# Side-chain substitutions in a minibinder against a mycobacterial DNA-binding protein

## The starting interface

The starting design is an 80-residue helical minibinder, modelled against a DNA-binding protein from Mycobacteriaceae.

Target sequence: MTRTALSLADREYFGYEDAAAYLRSKGLDDVSKHTIDTHYRRTKKLPGEPKRVGRKVFWHRSQLDALIEAL

Starting binder sequence: SEMEEELMRLVDDYEVEDVRDIVERVGRRAKARGELGELRREARRVVRRARRRLSPHEARDFALIADNAVEDTIEALRAQ

Folding the sequences together gives this model.
């Protein structure tokens, strides 16, 4: 298998860790899963609800872009 | 404790939602027994154990997620 994951530029949906990595890729250093969770549950700067697949949640890129604009 | 045992089983590879589900379930049981005030102390014990197994960065992230879950759970259960 030549690749094990899509690049961040090609991905539409992001779990907590991948969402944090996406924000870091935009230059927002020091973003972690806690950062994503805080903005979803407390500040509401991460808008809307994630998709839920079993016990995992996935954020759409547009939700993460909206978070970036609100920071 | 029940929360300590459950959380330590997943500390190396956890999902945020699993942490929150465990804290909420343990919190509901603690409230039913008049022990809701102990939830923070239980979480602190878990965080101390996690620091022995995780890198400093991972342990800080886990601790903050657990703290959010505990405080949200206490707030929700006291509002009922």
């Amino acid at each position: 298998m030549t690749r094990t994951a899509l690049s961040l530029a090609d991905r539409e949906y992001f779990g907590y860790e991948d969402a944090a990595a996406y924000l870091r890729s935009k230059g927002l250093d020091d973003v972690s899963k806690h950062t994503i969770d805080t903005h979803y549950r407390r500040t509401k700067k991460l808008p809307g609800e994630p998709k839920r697949v079993g016990r995992k949640v996935f954020w759409h890129r547009s939700q993460l872009d909206a978070l970036i604009e609100a920071l | 404790s029940e929360m300590e045992e459950e959380l330590m089983r997943l500390v190396d590879d956890y999902e945020v939602e699993d942490v929150r589900d465990i804290v909420e379930r343990v919190g509901r049981r603690a409230k039913a027994r008049g022990e809701l005030g102990e939830l923070r102390r239980e979480a602190r014990r878990v965080v101390r154990r996690a620091r022995r197994r995780l890198s400093p960065h991972e342990a800080r992230d886990f601790a903050l997620i657990a703290d959010n879950a505990v405080e949200d759970t206490i707030e929700a259960l006291r509002a009922q």

The binder engages the target through helix 2, the loop before it, and helix 4. In the loop, Tyr14 and Glu15 meet target Lys33 and Lys56, respectively. Helix 2 sets Val16 against target Tyr16 and Asp37, while its charged side chains pair with target Asp37, Arg41, Arg52 and Arg55. Helix 4 runs from target Asp30, past Ser32, Lys33 and His34, to Thr38 and Arg42.

All structures here, and all gains, losses and neutral effects, are computed rather than measured. Each design is made from and compared with the baseline, meaning the best design up to that point. Substitutions always refer to the binder.

## Polar contacts of the loop and helices

Glu17→Lys/Asp18→Gln, in helix 2, has a strongly negative predicted effect. In the baseline, Glu17 forms salt bridges with target Arg41 and Arg52 and rests against target Val57, while Asp18 pairs with target Arg55. The variant cannot be placed reliably on the target. Reversing one charge and removing another probably suits this arginine-rich patch poorly, although the two changes cannot be separated.

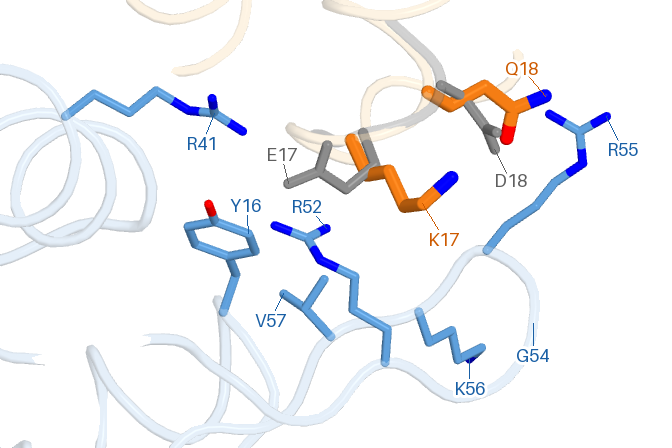
Glu17→Lys/Asp18→Gln overlaid on the baseline pose near target Arg41, Arg52 and Arg55, with old side chains gray, new ones orange and target residues blue. In every panel, a dashed line is a polar contact in that particular model; the text follows the consensus of the predictions, so the two can differ.

For Asp61→Phe, in helix 4, the predicted effect is also strongly negative. The aspartate hydrogen-bonds to target Ser32 and the backbone of target His34. A phenyl ring can make neither bond, which may be why no dependable binding mode emerges.

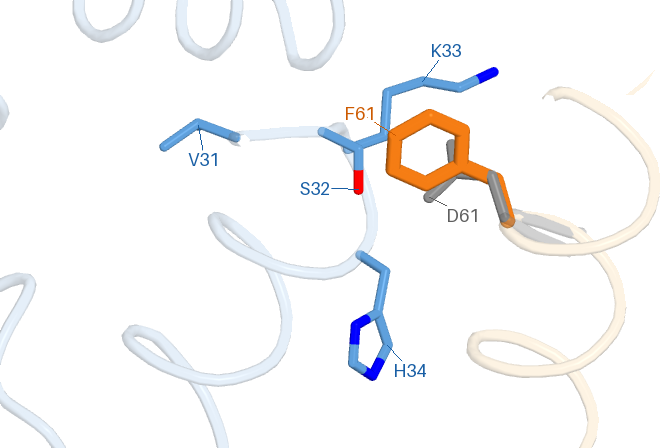
Asp61→Phe overlaid on the baseline pose beside target Ser32, Lys33 and His34.

Asp61→Leu likewise gives a large negative predicted effect. Its placement on the target is again uncertain. Leucine is close to aspartate in shape, so the result suggests that this site needs hydrogen-bond acceptors as well as a side chain that fits.

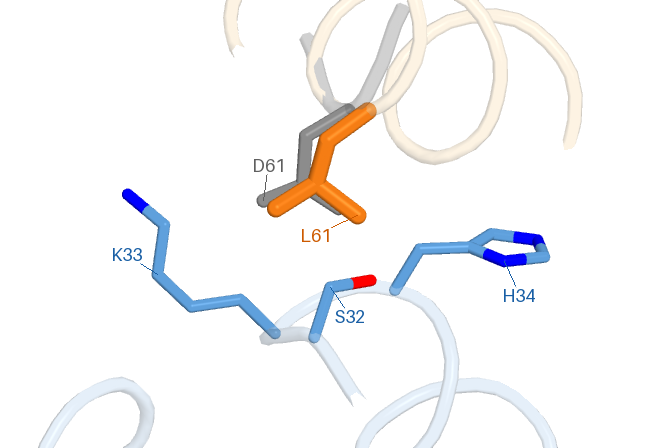
Asp61→Leu overlaid on the baseline pose beside target Ser32, Lys33 and His34.

In the loop, Tyr14→Thr is predicted to be markedly negative. Tyr14 lies against target Lys33 and hydrogen-bonds to it, whereas the threonine design has no well-defined pose. Threonine retains a hydroxyl but probably lacks the reach and flat surface needed to cover the lysine.

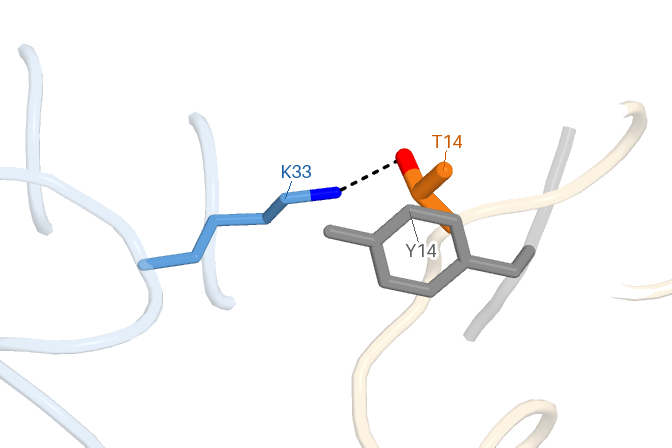
Tyr14→Thr beside target Lys33.

The predicted effect of Asp72→Met, in helix 4, is strongly negative. Methionine cannot replace the aspartate's salt bridge with target Arg42, a plausible reason why the modelled complex becomes unreliable.

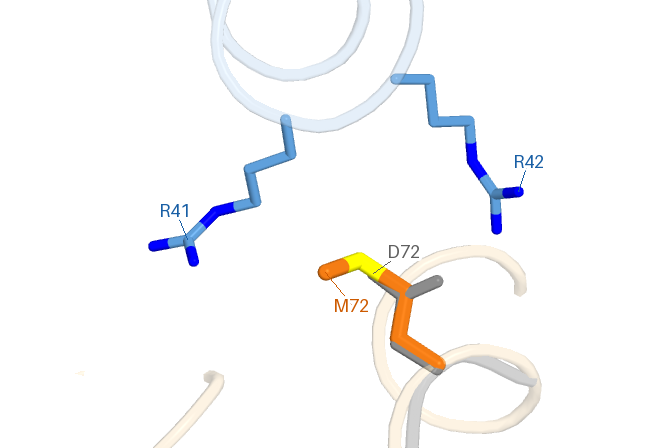
Asp72→Met overlaid on the baseline pose near target Arg41 and Arg42.

Glu17→Lys/Ile65→Met produces another large negative prediction. The lysine again replaces an acid that pairs with target Arg41 and Arg52, and the methionine replaces a helix 4 side chain nestled against target Lys33 and His34. No trustworthy pose results. Charge repulsion could suffice to explain this, so little can be concluded about methionine.

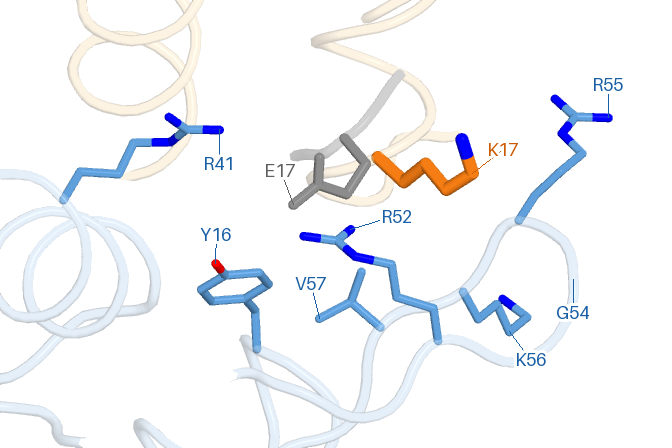
Glu17→Lys near target Arg41, Arg52 and Val57.

With Glu15→Asp, the predicted effect is sharply negative. This loop glutamate lies along target Lys56 and forms a salt bridge with it, while the variant's position is unresolved. Aspartate keeps the charge, so its shorter reach or different backbone preferences may be responsible.

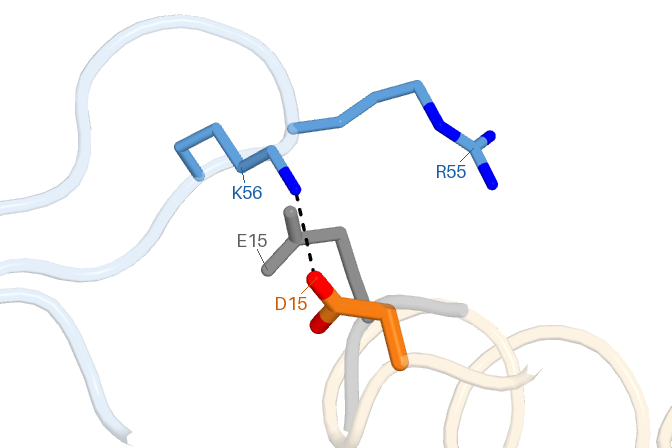
Glu15→Asp near target Arg55 and Lys56.

## Helix 4 opposite target Arg42

Asn68→Asp/Ile74→Leu, both in helix 4, has a strongly positive predicted effect. Asn68 hydrogen-bonds to target Thr38 and Arg42; Asp68 instead forms a salt bridge with that arginine and a hydrogen bond to target His34. Position 74 makes no lasting target contact with either side chain. Elsewhere, binder Arg60 loses its salt bridge with target Asp30, and binder Arg20 comes near the like charge of target Arg42. The new ion pair is an attractive explanation, but neither substitution is tested alone. This design becomes the baseline, and both changes are carried forward.

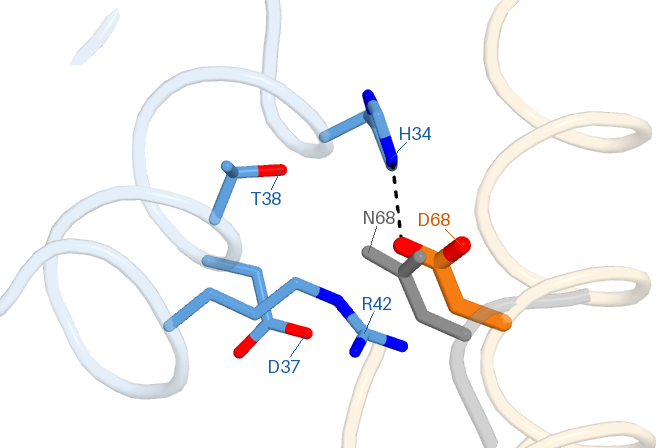
Asn68→Asp among target His34, Asp37, Thr38 and Arg42.

For Asp72→Asn, the prediction is strongly negative. The salt bridge with target Arg42 dwindles to a glancing contact. Binder Tyr14 also loses a backbone hydrogen bond with target Lys33, and binder Arg20 its salt bridge with target Asp37. Since asparagine nearly matches aspartate in size, charge appears to matter here, even with Asp68 nearby.

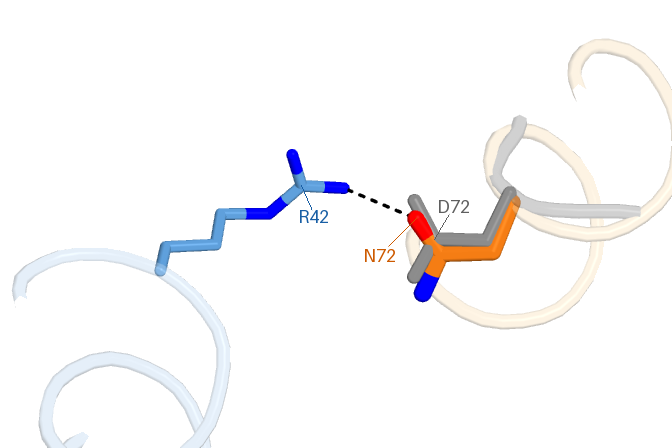
Asp72→Asn beside target Arg42.

## Helix 2 and the arginine patch

Glu17→Tyr has a large negative predicted effect. The ring settles against target Tyr16 and Val57, but the salt bridges to target Arg41 and Arg52 disappear. Binder Asp21 picks up target Arg52, yet neither this pairing nor the aromatic contact seems to compensate.

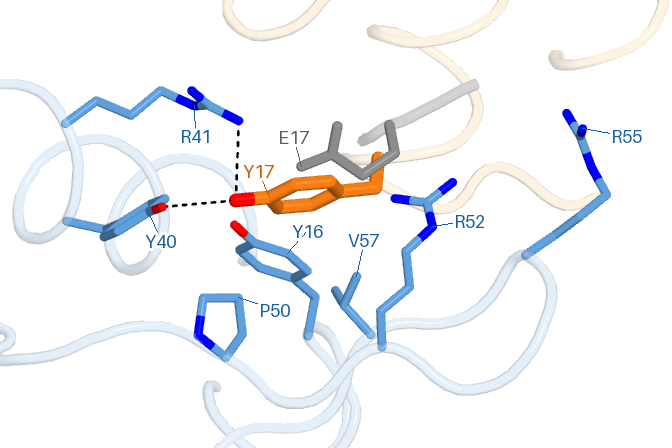
Glu17→Tyr among target Tyr16, Arg41, Arg52 and Val57.

The predicted effect of Glu17→Leu/Arg20→Tyr is negative. Leu17 makes nonpolar contact with target Arg52 and Val57, without the glutamate's salt bridges. Tyr20 stays against target Arg41 and removes the like-charge pairing there, but gives up the arginine's salt bridge with target Asp37. Binder Asp68 also loses its ion pair with target Arg42. The lost charge pairs probably outweigh the relief from repulsion, though each substitution's share is unknown.

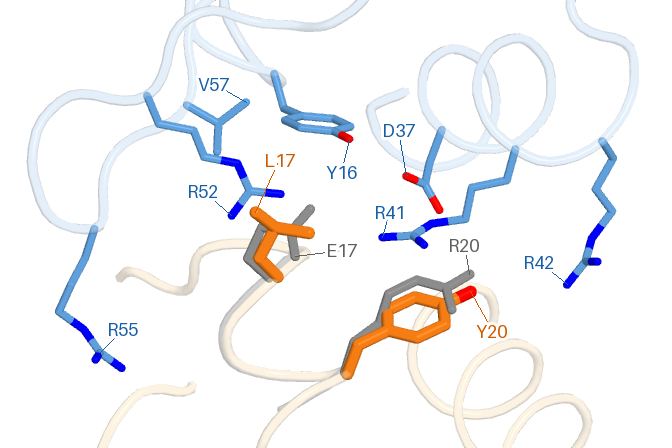
Glu17→Leu/Arg20→Tyr near target Asp37, Arg41, Arg52 and Val57.

Glu15→Ala/Glu17→Phe is predicted to have a strongly negative effect. It removes the acids that pair with target Lys56 and with target Arg41 and Arg52, and no convincing pose remains. Either loss could contribute, since both positions are sensitive to single substitutions.

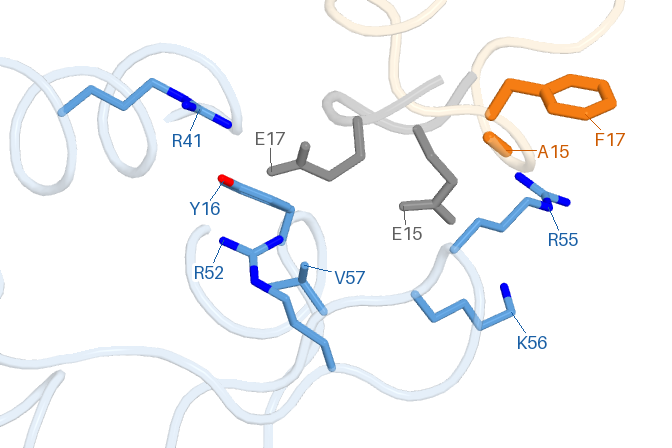
Glu15→Ala/Glu17→Phe overlaid on the baseline pose near target Arg41, Arg52 and Lys56.

## Around target Ser32 and Asp37

His57→Gln/Asp61→Leu, in helix 4, yields a large negative predicted effect. His57 only grazes target Ser32, whereas Asp61 hydrogen-bonds to that serine and to the backbone of target Lys33 and His34. The variant has no reliable placement. This echoes the earlier result for Leu61 alone and reveals little about the glutamine.

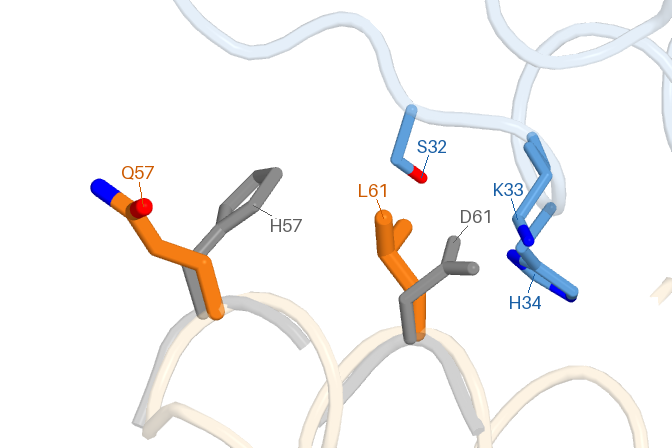
His57→Gln/Asp61→Leu overlaid on the baseline pose beside target Ser32, Lys33 and His34.

For Arg20→His, the predicted effect is essentially neutral. Arginine forms a salt bridge with target Asp37 but sits close to the positive charges of target Arg41 and Arg42. Histidine hydrogen-bonds to target Asp37 and Arg41 and still lies against the latter. Weaker attraction and reduced repulsion may roughly cancel. The baseline keeps Arg20.

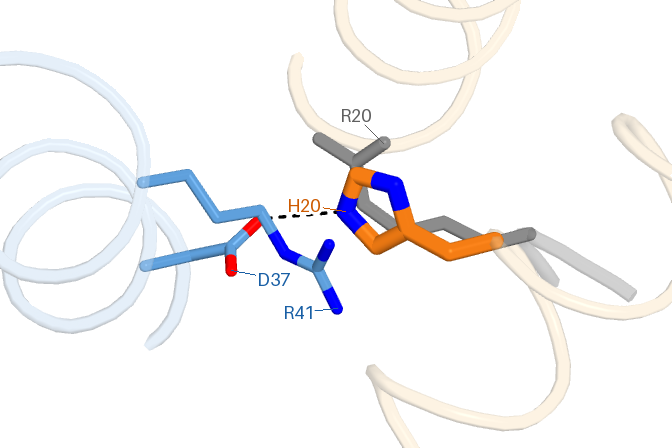
Arg20→His beside target Asp37 and Arg41.

Val16→Leu, in helix 2, is strongly negative in the prediction. Valine fits against target Tyr16 and Asp37, while leucine leaves both and meets target Lys33. Neighbouring binder Tyr14 loses its backbone hydrogen bond with that lysine. The longer side chain apparently does not fit the space that valine fills.

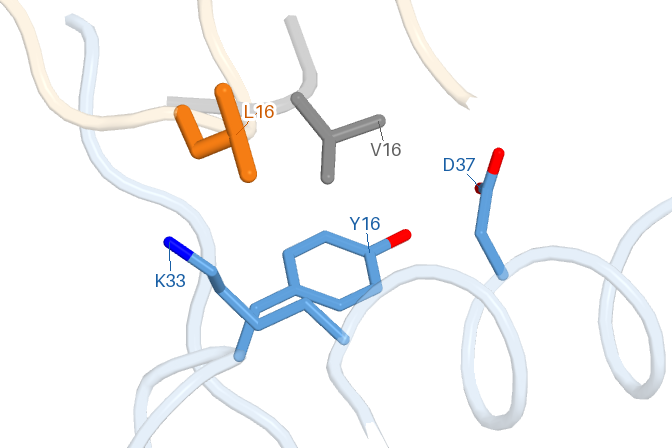
Val16→Leu among target Tyr16, Lys33 and Asp37.

## Charge and reach in helices 2 and 4

Asp72→Glu has a markedly negative predicted effect. The glutamate loses the salt bridge with target Arg42 and only brushes target Arg41. Taken with the methionine and asparagine designs, this suggests that position 72 needs both a negative charge and the short reach of aspartate.

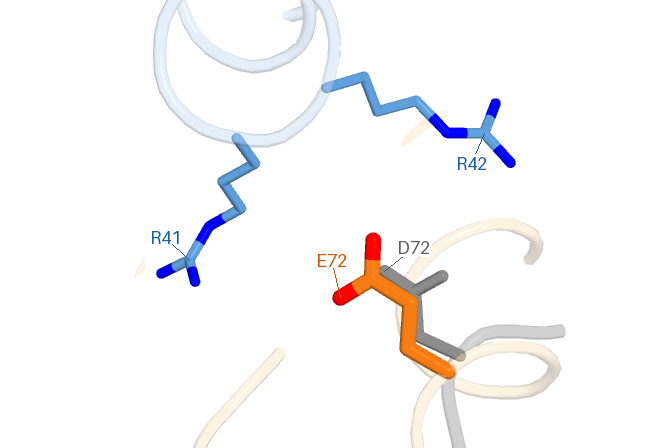
Asp72→Glu near target Arg41 and Arg42.

With Glu17→Gln, the predicted effect is negative. Glutamine trades the salt bridges for a hydrogen bond to target Arg41 and close contact with target Arg52, and it remains against target Val57. Binder Asp21 again pairs with target Arg52. The loss is smaller than with tyrosine, suggesting that similar shape and polarity preserve part of the glutamate's contribution.

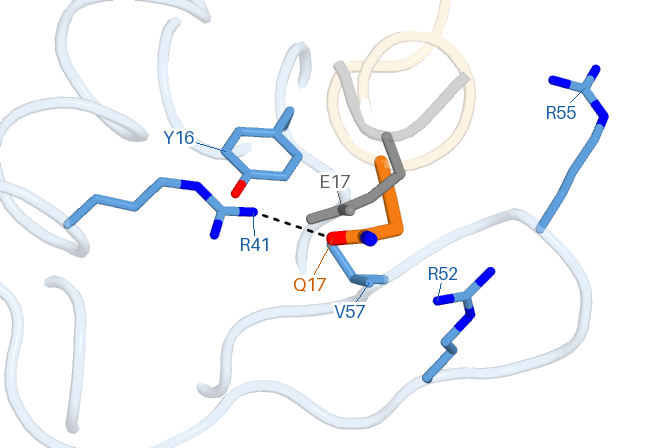
Glu17→Gln among target Arg41, Arg52 and Val57.

The predicted effect of His57→Glu is positive. The histidine's marginal contact with target Ser32 disappears, and the glutamate has no persistent target partner. Binder Asp18 also ceases to lie against target Arg55, though their salt bridge remains. These contacts do not explain the gain; added negative charge near a basic surface is one possibility. This design becomes the baseline.

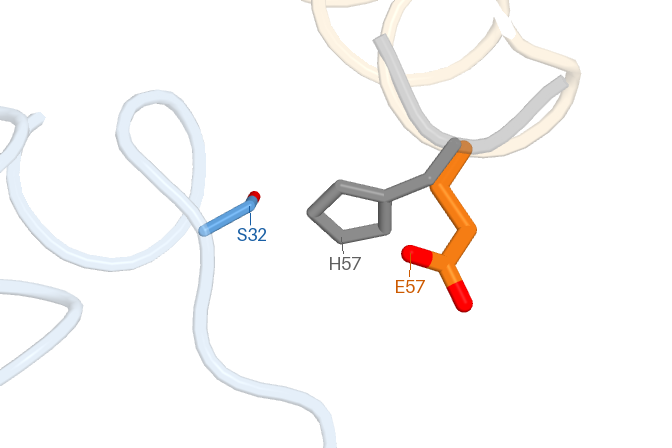
His57→Glu near target Ser32.

## What the target favors

The best design overall carries His57→Glu/Asn68→Asp/Ile74→Leu. Its modelled interface is well defined, and its predicted improvement over the starting design is large.

Final binder sequence: SEMEEELMRLVDDYEVEDVRDIVERVGRRAKARGELGELRREARRVVRRARRRLSPEEARDFALIADDAVEDTLEALRAQ

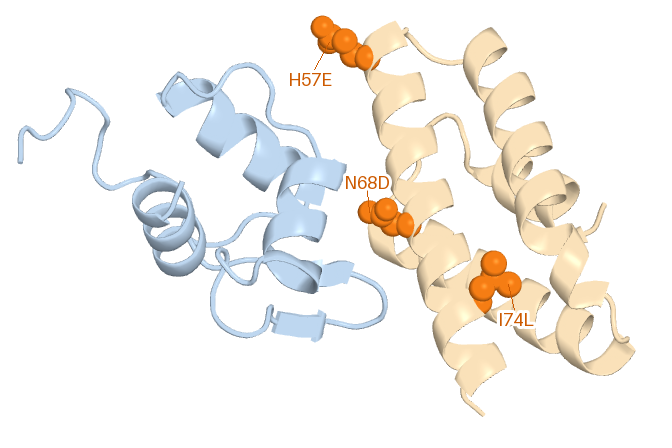
The final complex, with the target pale blue, the binder pale orange and side chains that differ from the start shown as orange spheres.

The predictions favor an acidic binder face with carboxylates at particular distances. Binder Glu17 pairs with target Arg41 and Arg52, Asp72 with target Arg42, and Asp61 accepts hydrogen bonds from target Ser32 and the His34 backbone. Asp68, also facing target Arg42, is favored together with Leu74. Glutamate is preferred at 57 despite lacking a stable contact, and over aspartate at 15, although the Glu15 salt bridge is not evident in the final model.

Nonpolar contact comes from the ring of binder Tyr14 on target Lys33 and from compact Val16 against target Tyr16. Binder Leu64 and Ile65 cover target His34, and Asp18 pairs with target Arg55, but none of these three is varied alone. Position 20 accommodates either arginine or histidine beside target Asp37.

The predictions argue against neutral or positive side chains at 17, hydrophobic ones at 61, and loss of charge at 72. They also disfavor threonine at 14 and changes of length as small as one carbon at 15, 16 and 72.